Interviewer: The target is the ribonuclease P protein component: MNKPKQILRLRKRAEFLALRNGEKRRGPLFLLEVRERTEEESQTAKIGEKPRAGFTVTKKNGNAVIRNRIRRRLREAVRCHAGRDMAPSTDYVIVAREQALTAPFSRLTEELSRRIKAKGERRGDGKRRTERPESGPVNGK

The starting binder is this nanobody: QLQLVESGGGLVQAGGSMRLSCAASRNYDIEEIGWHRQAPGKQRELVAKIDGGSITYADSVKGRFTISRDNTKNTVYLQMNSLKVEDTAVYYCAAEPSTVYHQYWGQGTQVTVSS

Computed backbone of the complex, before any changes:
């Protein structure tokens, strides 16, 4: 069995913002934002070809207890299951929907893997913009 | 590589108490840290964890076990009270640093509860 690949965390606001105009892959439990990094970005961050993942869980999803539970479920899904499907040199943001809390865990991991593997719909960065709540390193959200 | 070292295990009579410690490498910012256990012939199971300030306990240990962290947040403790023979297991410390989606494990410490 090959070693599990390392999936790094997106932690900085700028990293999340870079995906705002990237590819979107919609599912019933989440919206997946996907962006291939440039070689320069990978070299500057000193991360090689490792994928990175982050989560956006907004106040629409519930109170702080509920939001933290959604984040923990998504973190486990990436760590233990769907992360192995992530492409090299690619950043992913999982924007939770309310259903990410209540869906069976196996369904959450299957839907993540399916969307990670899917051939994404391409969008020009100037033609369509998806509003995204500020999260990740941004305080209070 | 994040390293975890458990200590504090041993033999204790049922009804007794024991405290386990886990020291994590100081150069890491730890996102999640906690304890799992594995009894002979059984699957490893979560006992208790601290994750972003939230604490989770397995139902079988609620009210008897308490997890805590020291001021440096690189050492975690498991206070085990009212121990039962069913608590006999190897106890493993597990942690995930804040930079990568990967869980690291210690080598484990044996806890044996005699009747």
């Amino acid at each position: 069995m090959n070693k599990p690949k390392q999936i790094l965390r997106l932690r900085k606001r700028a990293e999340f913002l870079a995906l705002r105009n990237g590819e979107k892959r919609r599912g019933p439990l989440f919206l997946l934002e996907v962006r291939e990094r440039t070689e320069e970005e990978s070299q500057t961050a000193k991360i090689g070809e490792k994928p990175r993942a982050g989560f956006t869980v907004t106040k629409k999803n519930g109170n702080a207890v509920i939001r933290n539970r959604i984040r923990r479920r998504l973190r486990e899904a990436v760590r233990c299951h769907a992360g192995r499907d992530m492409a090299p040199s690619t950043d992913y943001v999982i924007v939770a929907r309310e259903q990410a809390l209540t869906a069976p865990f196996s369904r959450l991991t299957e839907e993540l893997s399916r969307r990670i593997k899917a051939k994404g719909e391409r969008r020009g960065d100037g033609k369509r913009r998806t509003e995204r709540p500020e999260s990740g390193p941004v305080n209070g959200k | 590589q994040l390293q975890l070292v458990e200590s504090g295990g041993g033999l204790v009579q049922a009804g007794g108490s024991m405290r386990l410690s886990c020291a994590a490498s100081r150069n890491y910012d730890i996102e999640e840290i906690g304890w799992h256990r594995q009894a002979p012939g059984k699957q490893r199971e979560l006992v208790a964890k601290i994750d972003g300030g939230s604490i989770t306990y397995a139902d079988s240990v609620k009210g008897r076990f308490t997890i805590s962290r020291d001021n440096t947040k690189n050492t975690v403790y498991l206070q085990m009270n009212s121990l039962k023979v069913e608590d006999t297991a190897v106890y493993y410390c597990a942690a995930e640093p804040s930079t990568v989606y990967h869980q690291y494990w210690g080598q484990g410490t044996q806890v044996t509860v005699s009747s």

All structures and outcomes here are computed rather than measured.

With each chain numbered sequentially, what do the binder mutations Asp29→Glu and Tyr101→Met do to binding strength?

Designer: Predicted binding strength increases, and both are kept. In CDR1, Glu29 forms a salt bridge with target Arg11, which the shorter aspartate hardly reaches. In CDR3, Met101 keeps a backbone hydrogen bond to target Ile7 and sits against Ile7, Arg9, Phe55, Arg75, Val78 and Arg79, giving up tyrosine's contacts with Leu8 and Ala53. Either mutation could be responsible.

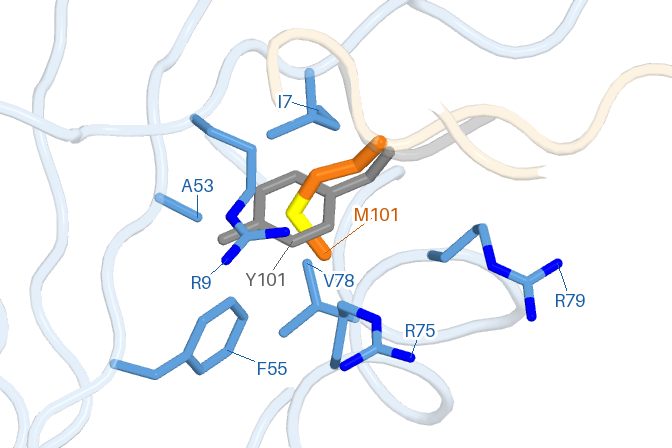
Tyr101→Met, with the old side chain gray, the new one orange and target residues, including Ile7 and Phe55, blue. Only one of the repeated predictions is pictured each time, with dashes for its possible hydrogen bonds; the description keeps to bonds found in a majority of the models.

Interviewer: After Met101→Trp, does the binder attach better?

Designer: No, it is predicted to attach far less well, so Met101 stays. No reliable placement on the target emerges. The bulky indole probably cannot fit the pocket that methionine occupies.

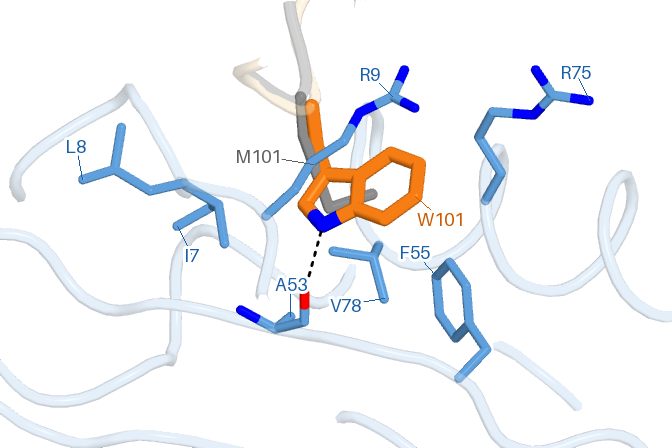
Met101→Trp beside target Ile7, Phe55 and Val78.

Interviewer: Is the Met101→Ile mutant a weaker or stronger partner?

Designer: Stronger, by the predictions, and it becomes the best design so far. Ile101 keeps the backbone bond and all of methionine's packing partners except target Arg75. Its compact, branched side chain may suit the pocket better than flexible methionine. Elsewhere, binder Lys49 gains a salt bridge to target Glu76, while binder Val100 loses touch with target Leu8.

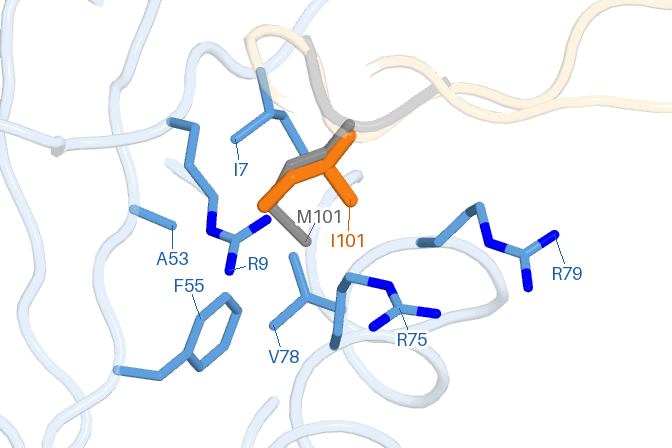
Met101→Ile among target Ile7, Phe55, Val78 and Arg79.

Interviewer: Do Glu31→Asp and Ile101→Trp together improve binding?

Designer: No, predicted binding is far worse, and neither is kept. Glu31's salt bridges to target Arg9 and Arg75 and Ile101's packing give way to an uncertain complex. Tryptophan's earlier result makes it the likely culprit, leaving the effect of Asp31 unknown.

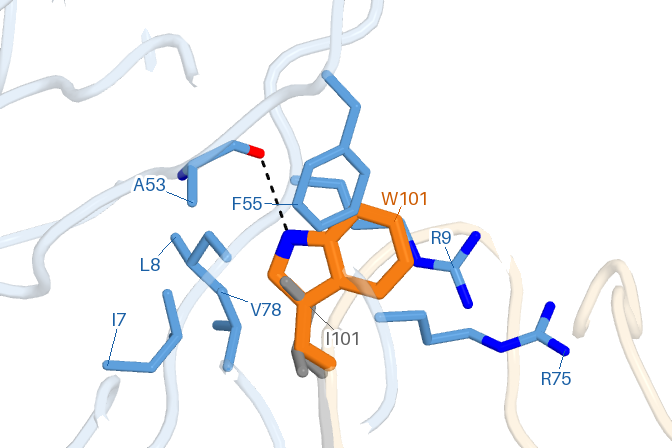
Ile101→Trp with target Ile7, Phe55 and Val78.

Interviewer: How does Asp51→Tyr with Gln103→Asp compare with the best design so far?

Designer: It is expected to underperform badly, so both are dropped. In CDR2, Tyr51 lies against target Asn68, Arg72 and Arg75 but loses aspartate's salt bridge to Arg75, and binder Glu31 loses its bridge there too. Asp103 trades a hydrogen bond with target Arg79 for a salt bridge. Weaker charge pairing around Arg75 may contribute, but either mutation could be costly.

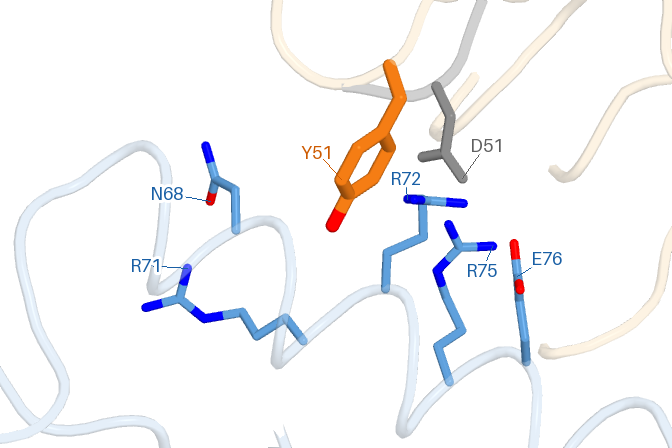
Asp51→Tyr near target Asn68, Arg72 and Arg75.

Interviewer: What is the impact of Gln103→Leu?

Designer: Computed binding strength increases, and Leu103 is carried forward. It gives up glutamine's hydrogen bond to target Arg79 but still rests against that residue, perhaps suiting the arginine's hydrocarbon stem. The gain comes despite binder Lys49 now sitting near Arg79, a like charge.

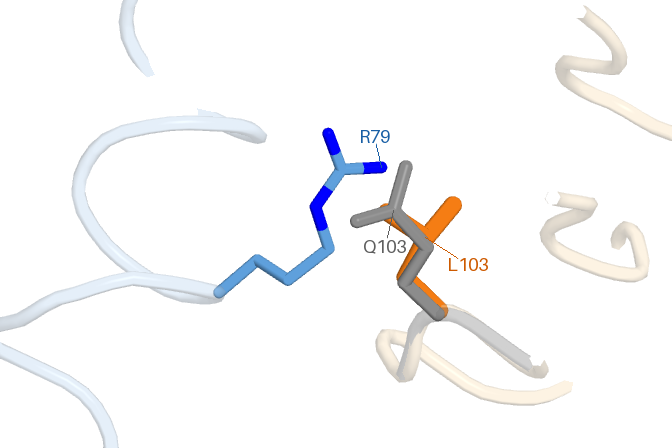
Gln103→Leu beside target Arg79.

Interviewer: With Thr99→Tyr and Ile101→Tyr, does the binder attach better?

Designer: No, it is modelled as attaching less well, and neither is retained. Tyr99 keeps the backbone hydrogen bond to target Arg9 but loses threonine's contact with Arg11. Tyr101 adds packing against target Leu8 and Ala53, plus a hydrogen bond to Ala53's backbone. Extra contacts evidently guarantee nothing, though the two mutations' effects cannot be separated.

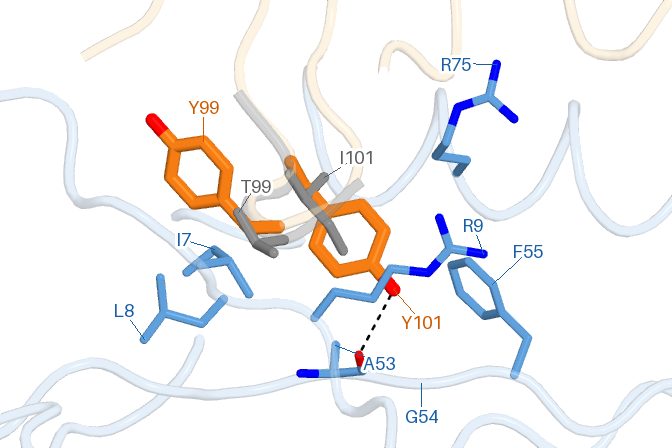
Thr99→Tyr and Ile101→Tyr with target Ile7, Arg9, Ala53 and Phe55.

Interviewer: Does Ile101→Ser make a weaker or stronger partner?

Designer: A much weaker one, the predictions say, so Ile101 stays. Serine keeps the backbone bond and touches target Ile7 and Arg79, but loses Arg9, Phe55, Val78 and Arg75, which isoleucine also reaches in the best design so far. A small polar group probably leaves the pocket underfilled, and binder Glu96's new salt bridge to target Arg9 does not compensate.

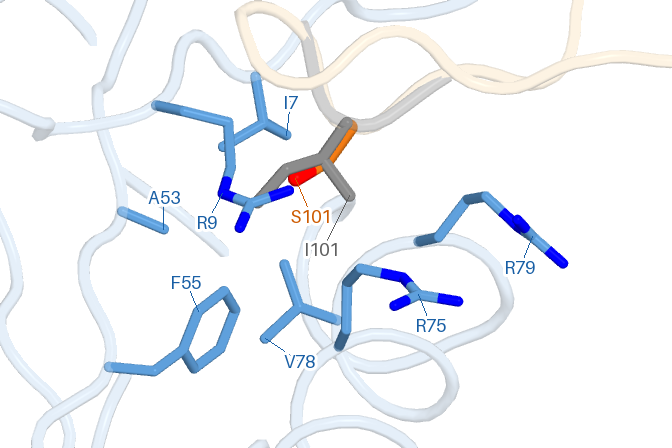
Ile101→Ser among target Ile7, Phe55, Val78 and Arg79.

Interviewer: Does Glu96→Gln improve binding?

Designer: No, predicted binding is worse, and Glu96 remains. Its salt bridges from CDR3 to target Arg75 and Arg79 become hydrogen bonds. Glutamine is nearly the same size, so the missing charge is the likely cause. Some packing also disappears, including binder Ile101's against target Val78.

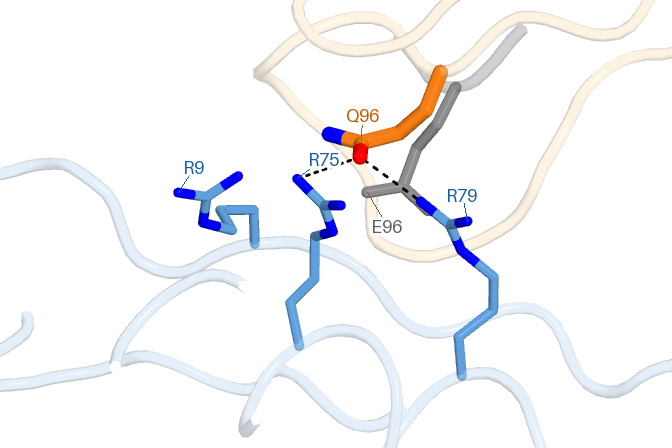
Glu96→Gln near target Arg9, Arg75 and Arg79.

Interviewer: How does Leu103→Asp measure up to the best design so far?

Designer: It is predicted to fall far short, so Leu103 stays. Aspartate keeps the contact with target Arg79 and adds a salt bridge, while binder Asp51 gains one to target Arg72. These contacts don't explain the loss. One possibility is that stripping water from a carboxylate here costs more than the pairing returns.

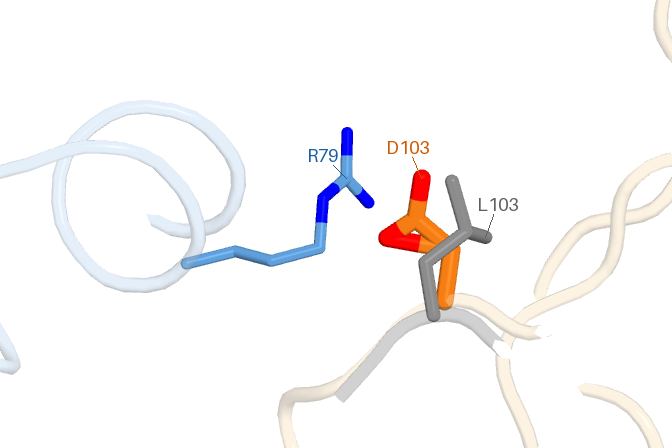
Leu103→Asp beside target Arg79.

Interviewer: What do Asp51→Glu and Ile101→Tyr do to binding strength?

Designer: Predicted strength decreases, and both are set aside. Glu51 bridges to target Arg72 as well as Arg75, and Tyr101 again reaches target Leu8 and Ala53. However, binder Glu31 loses its bridge to Arg75, and binder Thr99 its contact with target Arg11. Both mutants restoring Tyr101 fare worse, but neither isolates it.

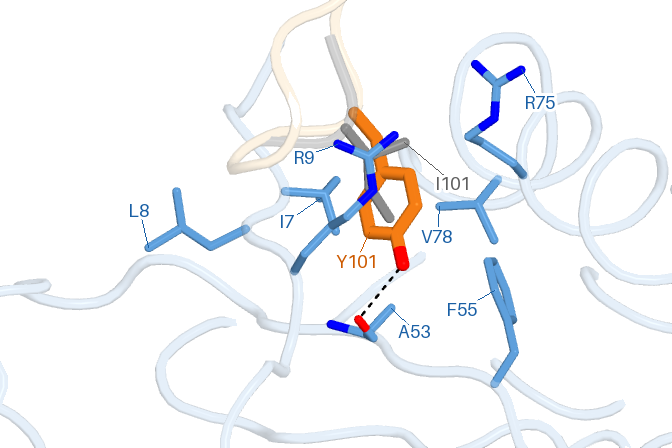
Ile101→Tyr with target Leu8, Ala53 and Phe55.

Interviewer: Does the binder attach better after Val100→Ile?

Designer: No, it is expected to attach about as before, so Val100 stays. Both side chains lean on target Gln6, and the extra carbon finds no new partner.

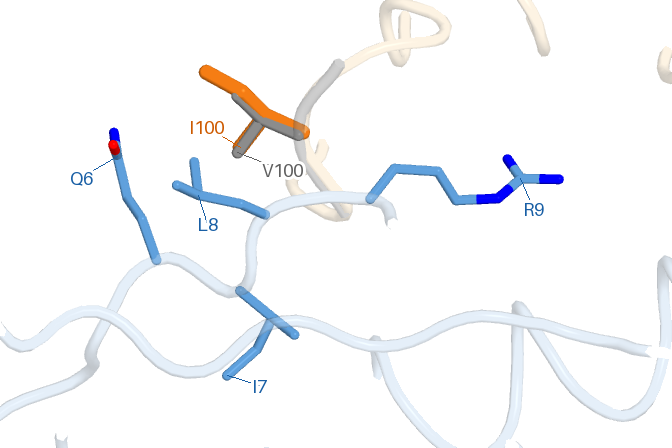
Val100→Ile alongside target Gln6, Ile7, Leu8 and Arg9.

Interviewer: Is the Ser54→Glu mutant weaker or stronger?

Designer: Neither, by the predictions, and Ser54 remains. Serine only grazes target Arg72, whereas glutamate forms salt bridges with Arg69 and Arg72. The cost of desolvating and ordering it may cancel the attraction.

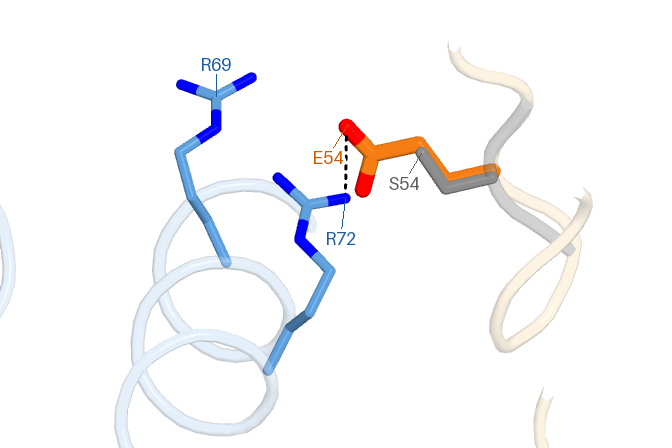
Ser54→Glu near target Arg69 and Arg72.

Interviewer: Does His102→Glu help binding?

Designer: No, computed binding stays about the same, so His102 is retained. Packing against target Gln6 becomes a hydrogen bond to it, apparently an even trade.

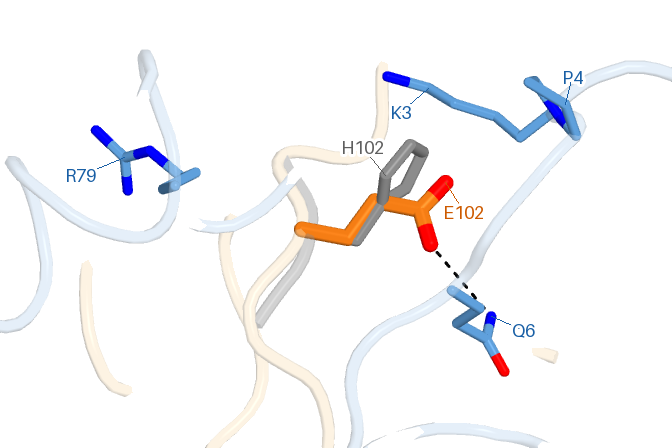
His102→Glu with target Lys3, Pro4, Gln6 and Arg79.

Interviewer: How does Ser98→Asn with Val100→Gly compare with the best design so far?

Designer: It is predicted to do far worse, and neither is kept. Asn98, like serine, only brushes target Arg9 and Arg11. Gly100 loses valine's packing against target Gln6, while binder Glu29 and Thr99 lose their hold on Arg11. Glycine may loosen this stretch of CDR3, though it is not tested alone.

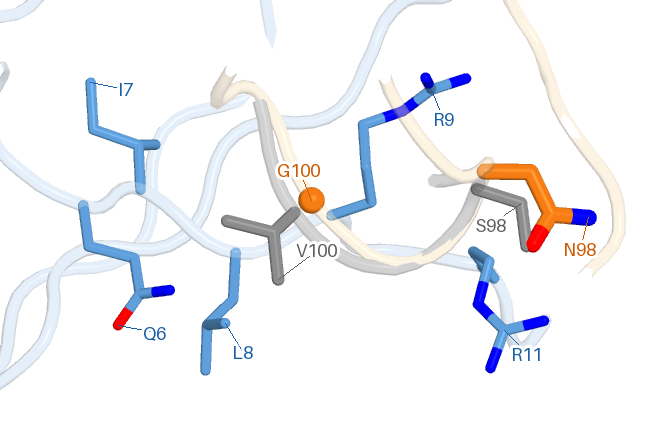
Ser98→Asn and Val100→Gly alongside target Gln6, Arg9 and Arg11.

Interviewer: What is the effect of Ser98→Thr?

Designer: Predicted binding strength is essentially unaffected, and Ser98 stays. Either residue makes only glancing contact with target Arg9 and Arg11, so the added methyl probably has little to engage.

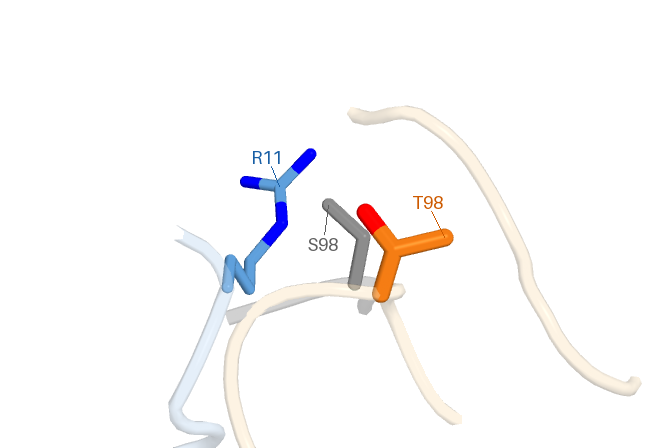
Ser98→Thr near target Arg11.

Interviewer: After Glu96→Gly, does the binder attach better?

Designer: No, it is predicted to attach far less well, so Glu96 stays. Glycine removes the side chain that bridges target Arg75 and Arg79, and no dependable bound arrangement emerges. Lost charge and added flexibility may both contribute.

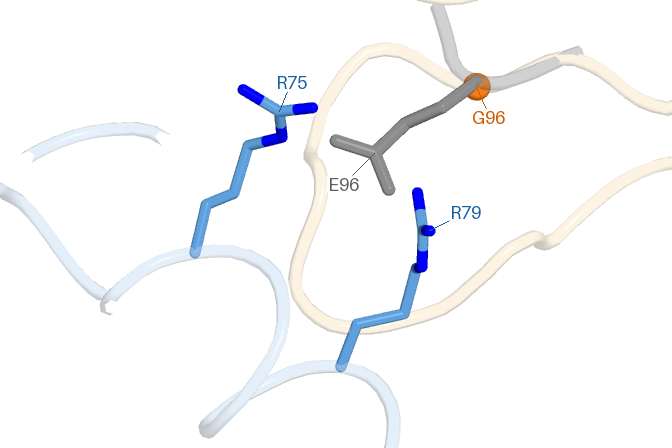
Glu96→Gly, laid onto the earlier design's pose, with target Arg75 and Arg79.

Interviewer: Which design is best overall?

Designer: The one carrying Asp29→Glu, Tyr101→Ile and Gln103→Leu, which has a confidently modelled interface and is predicted to bind far better than the start: QLQLVESGGGLVQAGGSMRLSCAASRNYEIEEIGWHRQAPGKQRELVAKIDGGSITYADSVKGRFTISRDNTKNTVYLQMNSLKVEDTAVYYCAAEPSTVIHLYWGQGTQVTVSS

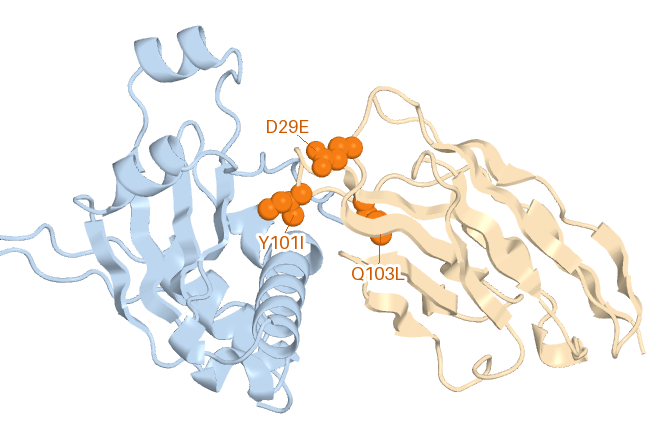
The final complex, with the target pale blue, the binder pale orange and side chains that differ from the start as orange spheres.

Interviewer: What does this target want from a binder?

Designer: The predictions favor acidic side chains facing its arginines, around a hydrophobic anchor. Binder Glu31, Glu32, Asp51 and Glu96 surround target Arg75, with Glu32 and Glu96 also pairing with Arg79, and binder Glu29 reaches target Arg11. The case for charge is clearest at binder position 96.

The backbones of binder residues 99 and 101 bond to target Arg9 and Ile7, placing side chain 101 against target Phe55 and Val78. A medium-sized hydrophobic residue is favored there, isoleucine above methionine. At binder position 103, leucine is favored against target Arg79.

The predictions argue against tryptophan or serine at 101, removing the charge at 96, aspartate at 103 and, less certainly, glycine at 100. The single mutations at 54, 98, 100 and 102 change little, and an extra salt bridge does not by itself mean better predicted binding.